# Mutations at the interface of a nanobody with the flagellar protein FlbT

The target was FlbT from Oryzomonas rubra: MPLKLTLKPQEKVIIGGAVVKNGASTSHFTIENNVPVLRQADILTEAEATTPCRRIYLALQLMYIDEDNCAVTLPIFSALVDELLEAVPSMKELISKTNQYTLNKEYYQALKQAKKLIAYEEELLINVSKSC

The starting binder was a nanobody (VHH), numbered sequentially along its chain: QVQLVESGGGLAQAGGSLRLSCAASGRNFIIIIPAWFRQPPGKEREFVAAGFWSGDPAYYADSVKGRFTISRDNAKNTVYLQMNSLKPEDTAVYYCAAVVSPVSNPLAGRAYWGQGTQVTVSS

Here is the predicted structure of the unmutated complex.
Amino acid sequence: MPLKLTLKPQEKVIIGGAVVKNGASTSHFTIENNVPVLRQADILTEAEATTPCRRIYLALQLMYIDEDNCAVTLPIFSALVDELLEAVPSMKELISKTNQYTLNKEYYQALKQAKKLIAYEEELLINVSKSC
Amino acid sequence: QVQLVESGGGLAQAGGSLRLSCAASGRNFIIIIPAWFRQPPGKEREFVAAGFWSGDPAYYADSVKGRFTISRDNAKNTVYLQMNSLKPEDTAVYYCAAVVSPVSNPLAGRAYWGQGTQVTVSS
């Protein structure tokens, strides 16, 4: 399925392993074949991966952008999933869905679920702060 | 390109200790995920330990938890595996692995593997 892509001025995107930076104007184009695509707003840096759910996202991101990363990265992803299932039972459904997509090698869908994990994690942290 | 070279393998007695080193060499790179794997005789390669370069969390296979410790030296771009309370079943070729990115493009991680170092634990 072709992907229509609109880039804002100066926006970066990863396309098939290449980091592309748009110019001064909005650009429109179609990616005609299946390659990994990740927009700058959806990219988590290694330095930003400071929580368990953000570390899950980084692991998925690495596996999504290059399947050769999976052998090194999947064991960490699995350990993080197990750790969260034990520590935060309320995340069970979201974590299980993320894991299911990952096992099926549907990494982009897994990333979309992992964003929900991060959002839920942030809500938990805010609520704990208010209670304390 | 990044090259990973393991050292520190050899013969140990059960109950003993060994420390493996993995030196990463190359130009202008960042290690994201350092890892150790092993391949026992006649078996598939299996996960041993991994972590995040910029943090302290580390993850271990159940068979080595409490006995093995992964660590790093940022100044030397070197990853270590401290192996204590060694058992004969720890006998394997140990491989260093890492996800690494160029400093100029920290968004483009790539996996690299070392050649392996033999660890033999006698009873």

The site was mostly helical. Target residues L62, V72, P75, I76 and L80 offered a hydrophobic surface, accompanied by polar E46, R55, D66 and N69. All structures and effects on binding were computed predictions, not measurements. Each mutant was compared with the template, the best design up to that point. Throughout, mutated residues are the binder's and their contact partners are the target's.

## The helical face

P57V+Y59E altered CDR2, where P57 lay against target R55 and Y59 against I76, A79 and L80. Predicted binding was essentially unchanged. V57 still met R55, while E59 reached only A79, suggesting that the tyrosine's broader packing was dispensable.

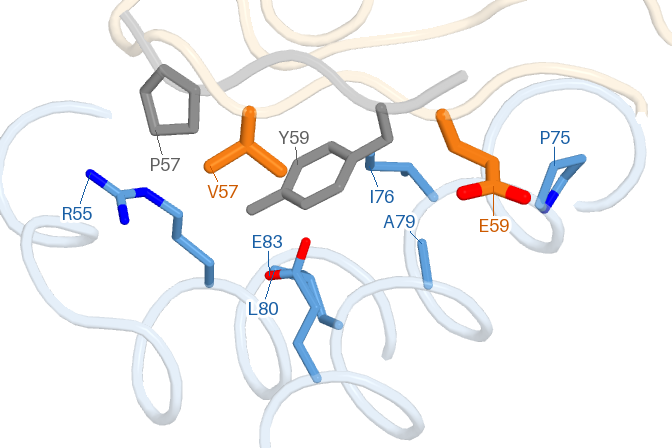
Y59E and P57V near target R55, I76, A79 and L80, with old side chains gray, new ones orange and target residues blue. These views use one predicted model apiece and draw its polar contacts as dashes; only those that persist from model to model count as bonds in the text.

I33H+V99L replaced two residues touching target L62, with V99 also contacting V72. The calculation strongly disfavored this mutant. H33 met I76 and L99 met N69 and V72, so both had left L62, possibly weakening the hydrophobic center.

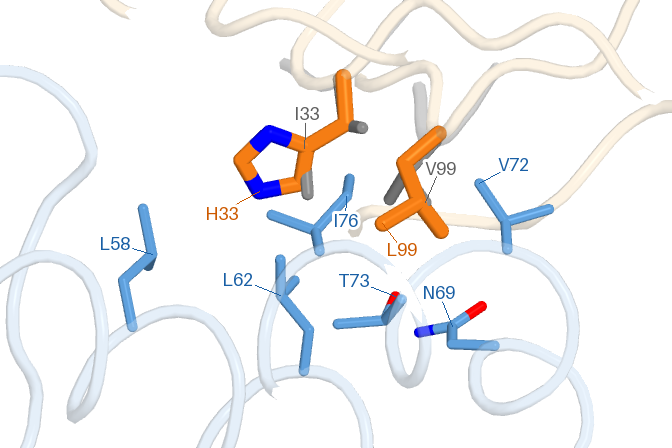
V99L and I33H near target L62, N69, V72 and I76.

A50I+V99Y enlarged A50, which rested on target I76, and V99, which rested on L62 and V72. Predicted binding was greatly reduced. No reliable binding arrangement emerged, perhaps because one or both positions lacked room.

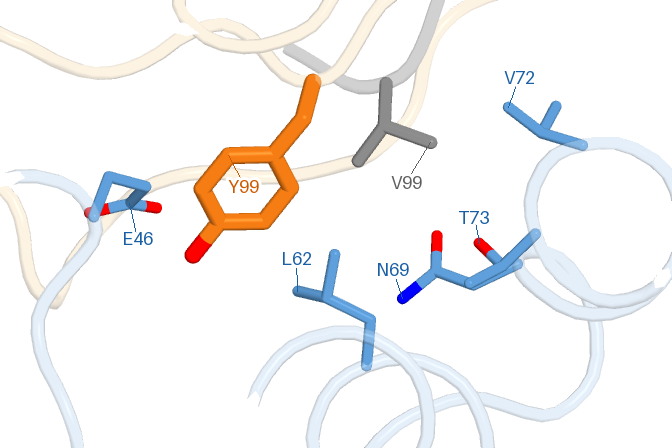
V99Y near target L62, N69 and V72.

S54N+P57S changed the serine hydrogen-bonded to target E46 and the proline beside R55. The predicted effect was negligible. S57 only grazed R55, but the backbone of N54 bonded to it, which may have offset the lost bonds to E46.

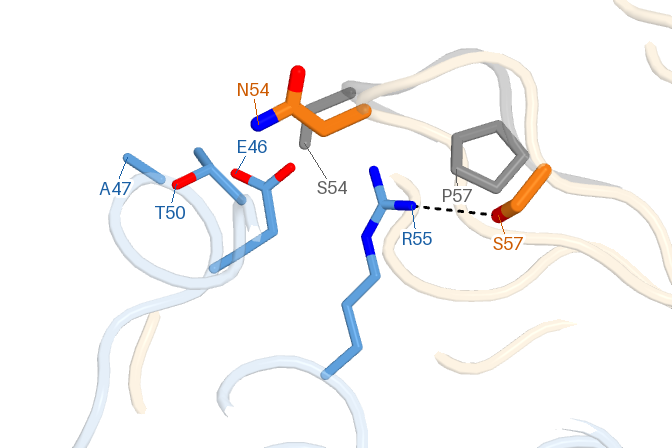
S54N and P57S near target E46 and R55.

V99A+R110W changed the valine on target L62 and V72 and the arginine paired with D66. The mutant was predicted to bind more weakly. Both replacements made only marginal contact, so lost packing, the lost salt bridge or both could have been responsible.

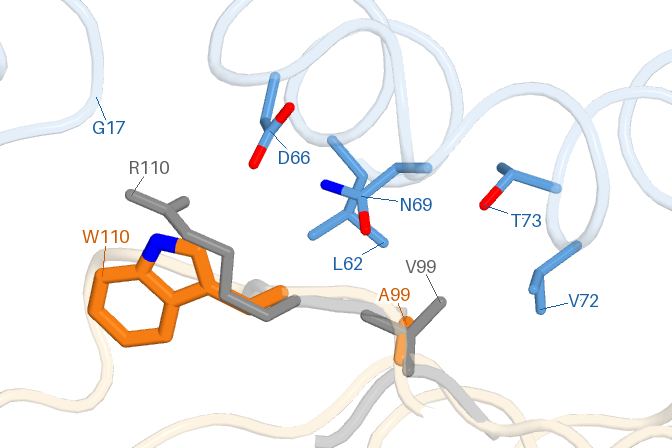
V99A and R110W near target L62, D66, N69 and V72.

## The flanks formed by CDR2 and CDR3

P57W+A108V replaced the proline against target R55 and an alanine with no stable contact. Predicted binding was improved, and this mutant became the template. W57 covered I76, A79, L80 and E83 and hydrogen-bonded to E83, while V108 reached the strand residues I14 and V19. Added hydrophobic burial on either flank could explain the gain. The binder's S54 also formed a hydrogen bond to target R55.

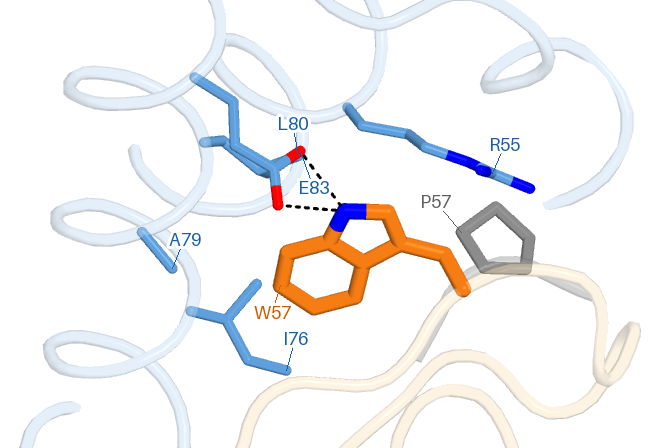
P57W near target R55, I76, A79, L80 and E83.

In V103R+G109P, the valine had no persistent partner and the glycine bonded through its backbone to target N69. The calculation showed no clear preference, and the template was retained. R103 found no partner either. P109 kept the bond and touched L62 and I65, a gain perhaps cancelled by contacts lost at binder L107 and V108.

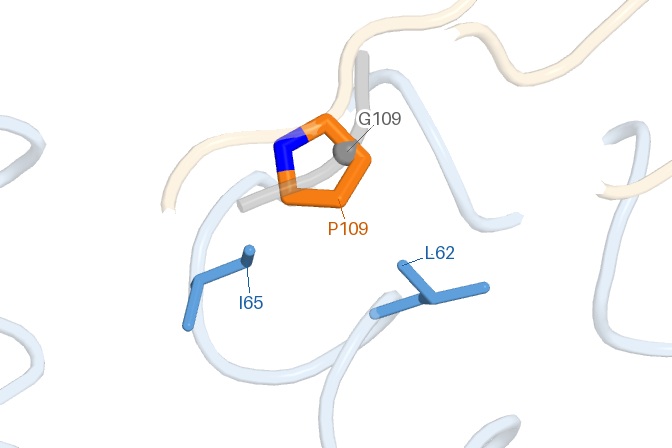
G109P near target L62 and I65.

## The surroundings of target R55 and L62

S54P+R110L replaced the serine bonded to target R55 and the arginine paired with D66. The predicted effect was strongly negative. P54 lay against E46 and A47, L110 scarcely reached D66, and binder D56 lost its salt bridge to R55. Losing polar anchors in both loops probably contributed.

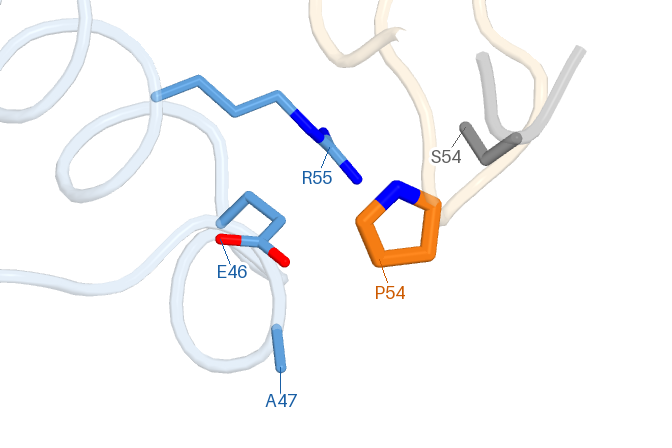
S54P near target E46, A47 and R55.

D56L+G109Y changed the aspartate paired with target R55 and the glycine bonded to N69. This mutant was disfavored by the calculation. L56 had no lasting contact, and Y109 exchanged the N69 bond for one to E46 and packing on L62 and I65. These additions apparently failed to repay the losses, which included binder W57's hold on target I76 and A79.

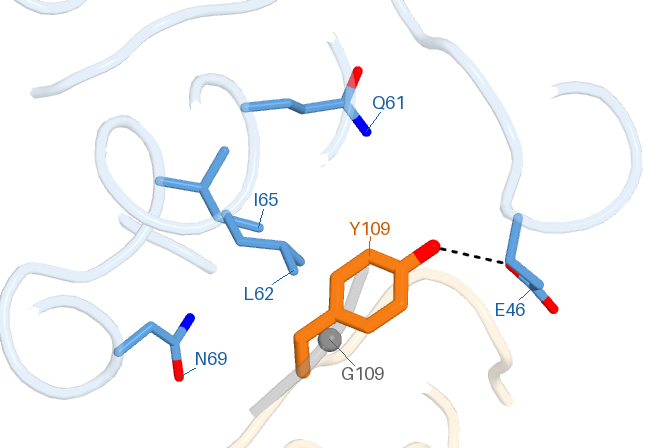
G109Y near target E46, L62, I65 and N69.

I32L+G51P altered I32, which contacted target E46, and G51, which only brushed I76. Predicted binding fell sharply. The nanobody shifted, and although L32 added contacts with L62 and R55, binder S54 and D56 both released R55. P51 had no regular partner and may have distorted the CDR2 backbone.

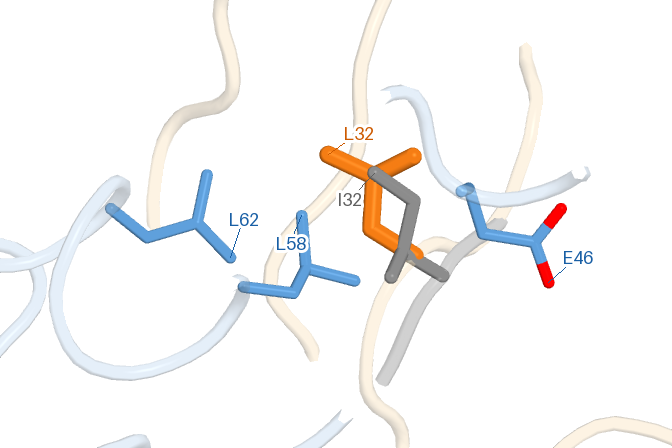
I32L near target E46, L58 and L62.

S54F+D56L substituted the residues forming a hydrogen bond and a salt bridge with target R55. Weaker binding was predicted. F54 rested on E46, L56 made no sustained contact, and binder W57 left target I76 and A79. Neither nonpolar side chain could supply the polar interactions that R55 seemed to prefer.

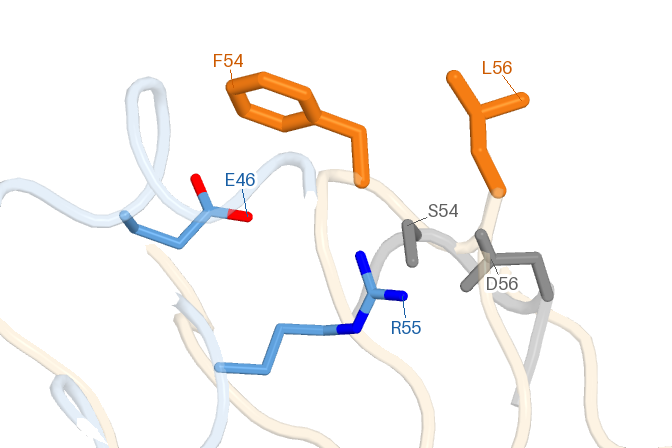
S54F and D56L near target E46 and R55.

D56E+A111Q lengthened the aspartate paired with target R55 and the alanine whose backbone bonded to N69. The predicted effect was negative. Q111 kept that bond and added others to the backbone of D68 and V72, but E56 lost R55 despite retaining its charge. Side-chain length may therefore have mattered at position 56.

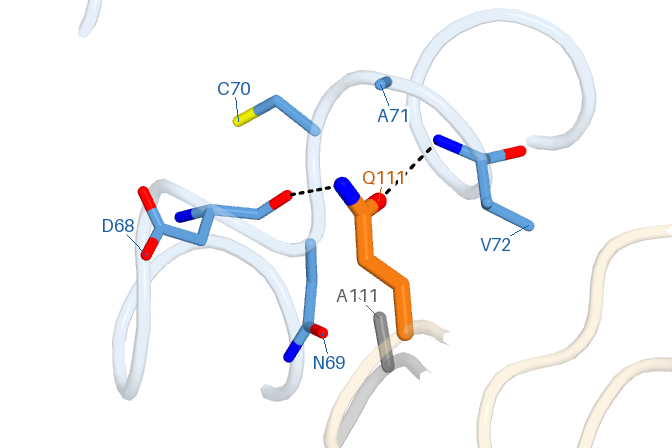
A111Q near target D68, N69 and V72.

I32N+I33Q placed amides in CDR1, where I32 touched target E46 and I33 touched I76. The mutant was predicted to bind much more weakly. N32 stayed on E46, and Q33 contacted L62 and I76 and bonded to T73, while binder F37 and V99 lost target V72. Burying polar groups against a largely hydrophobic surface was a plausible cost.

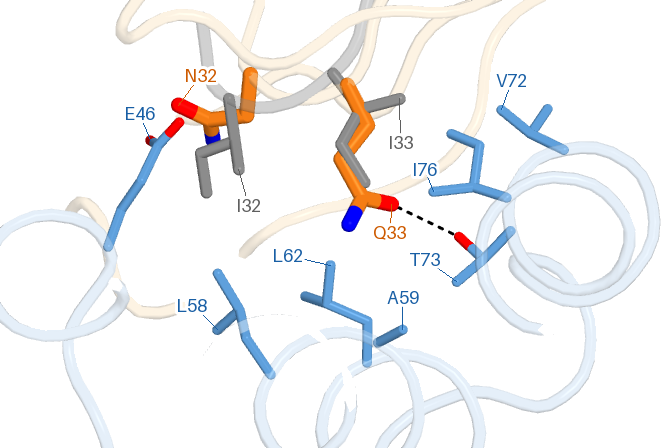
I33Q and I32N near target E46, L62, T73 and I76.

## The loop around target E46 and the neighboring helices

F52L+L107G shortened F52, which lay on target R55, I76 and L80, and L107, which lay on K12 and I43. The calculation favored this mutant, making it the new template. L52 retained only R55, the backbone of G107 bonded to E46 and Q61, and CDR1 gained contacts with target L62, V72 and T73. Glycine may have let CDR3 settle closer, although the two mutations were not separated.

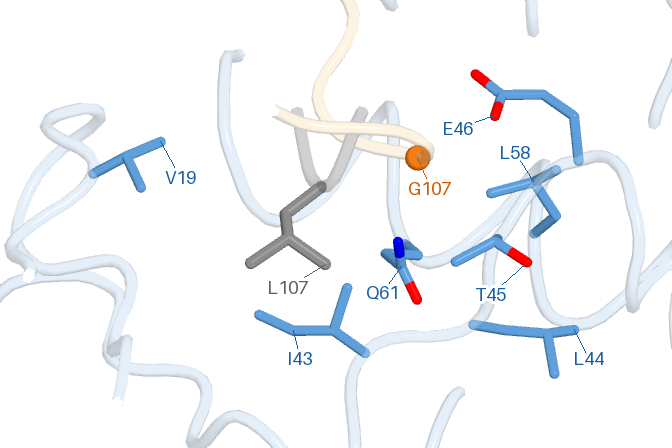
L107G near target I43, E46 and Q61.

G51W+Y59L changed the glycine at the edge of target I76 and the tyrosine on A79. Predicted binding was reduced. L59 touched I76 and A79, W51 found no stable partner, and binder W57 lost target I76. Since position 59 had earlier tolerated glutamate, tryptophan at 51 was the likelier cause.

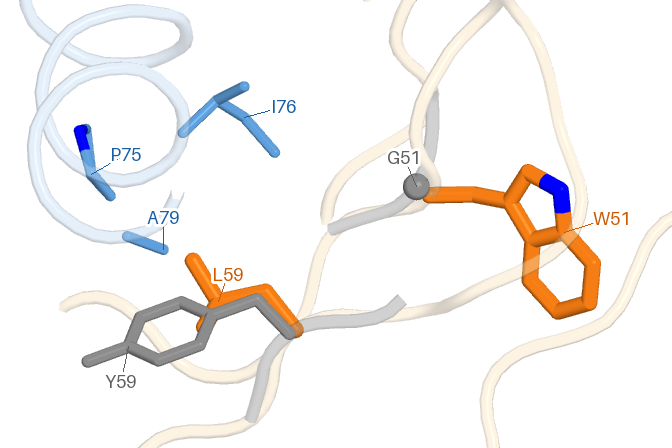
Y59L and G51W near target P75, I76 and A79.

G107Y+R110S replaced the glycine bonded to target E46 and Q61 and the arginine paired with D66. The calculation disfavored the pair. Y107 bonded to K12 and Q61 and packed against V19, I43 and T45, but lost E46, as did binder S101. S110 hardly reached D66. The extra packing apparently did not compensate for these polar losses.

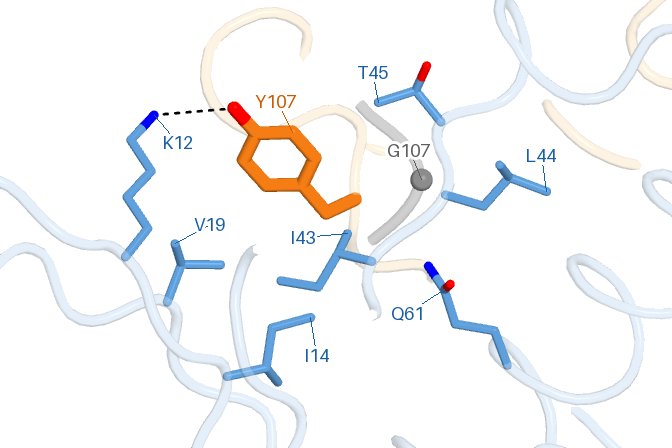
G107Y near target K12, V19, I43, T45 and Q61.

A97G+G107R altered an alanine in slight contact with target V72 and the glycine bonded to E46 and Q61. The mutant was predicted to bind more weakly. G97 remained marginal, whereas R107 lay on I43 and T45, gave up both backbone bonds and brought positive charge near K12. The lost bonds and charge repulsion were likely contributors.

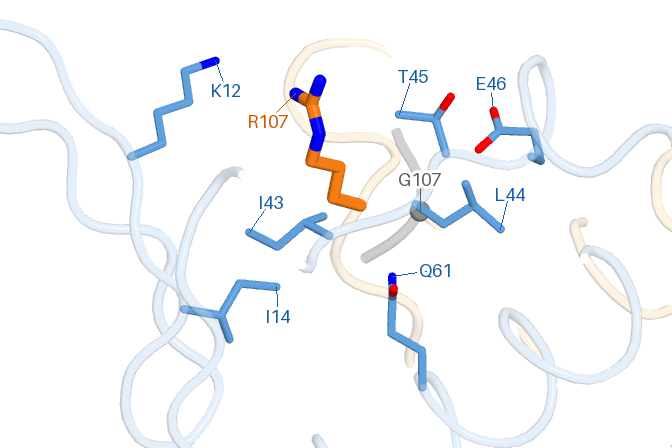
G107R near target K12, I43, T45, E46 and Q61.

I33L+P106Y changed the isoleucine on target V72, T73 and I76 and the proline on T45. Predicted binding was about the same, so the template stood. L33 traded V72 for L62 and preserved the hydrophobic character. Y106 touched V19 and bonded to E46 through its backbone, perhaps balancing hydrogen bonds lost by binder S101 and N105.

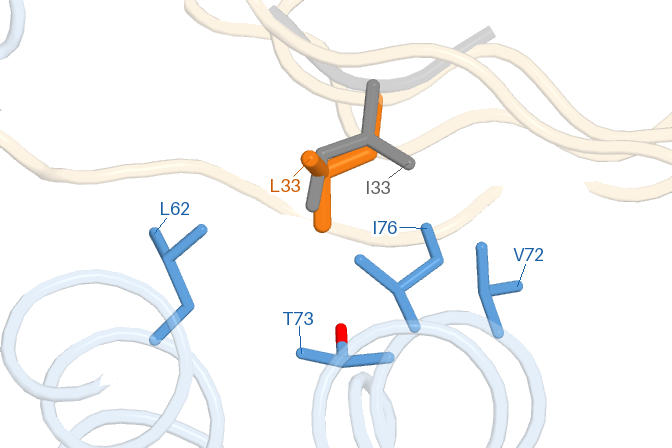
I33L near target L62, V72, T73 and I76.

## The interface as a whole

The best design carried F52L+P57W+L107G+A108V. Its interface was modelled with confidence, and it was predicted to bind more tightly than the starting nanobody.

Its sequence was: QVQLVESGGGLAQAGGSLRLSCAASGRNFIIIIPAWFRQPPGKEREFVAAGLWSGDWAYYADSVKGRFTISRDNAKNTVYLQMNSLKPEDTAVYYCAAVVSPVSNPGVGRAYWGQGTQVTVSS

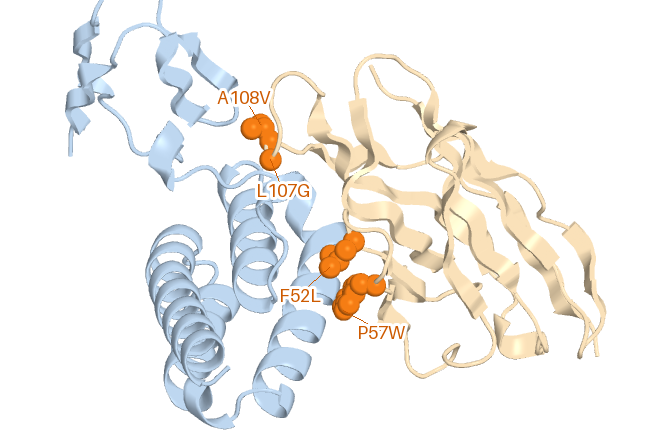
The final complex, with the target pale blue, the binder pale orange and side chains differing from the start shown as orange spheres.

Because mutations came in pairs, preferences at single positions remained inferences. The predictions favored a hydrophobic center over target L62, V72 and I76, with aliphatic residues at binder positions 32 and 33 and valine at 99, supported by framework F37, F47 and W113. On the flanks, they favored tryptophan at 57 against target I76, A79, L80 and E83 together with valine at 108 against I14 and V19. Leucine sufficed at 52, and glycine at 107 allowed backbone bonds to target E46 and Q61.

The favored polar anchors were binder S54 and D56 on target R55, binder R110 on target D66, and the backbone of binder residues 109 and 111 on target N69. The predictions argued against removing either salt bridge, lengthening D56, placing polar residues at 32 or 33, resizing V99, or replacing the glycines at 51 and 107. Additional contacts generally brought no predicted benefit when these anchors were lost.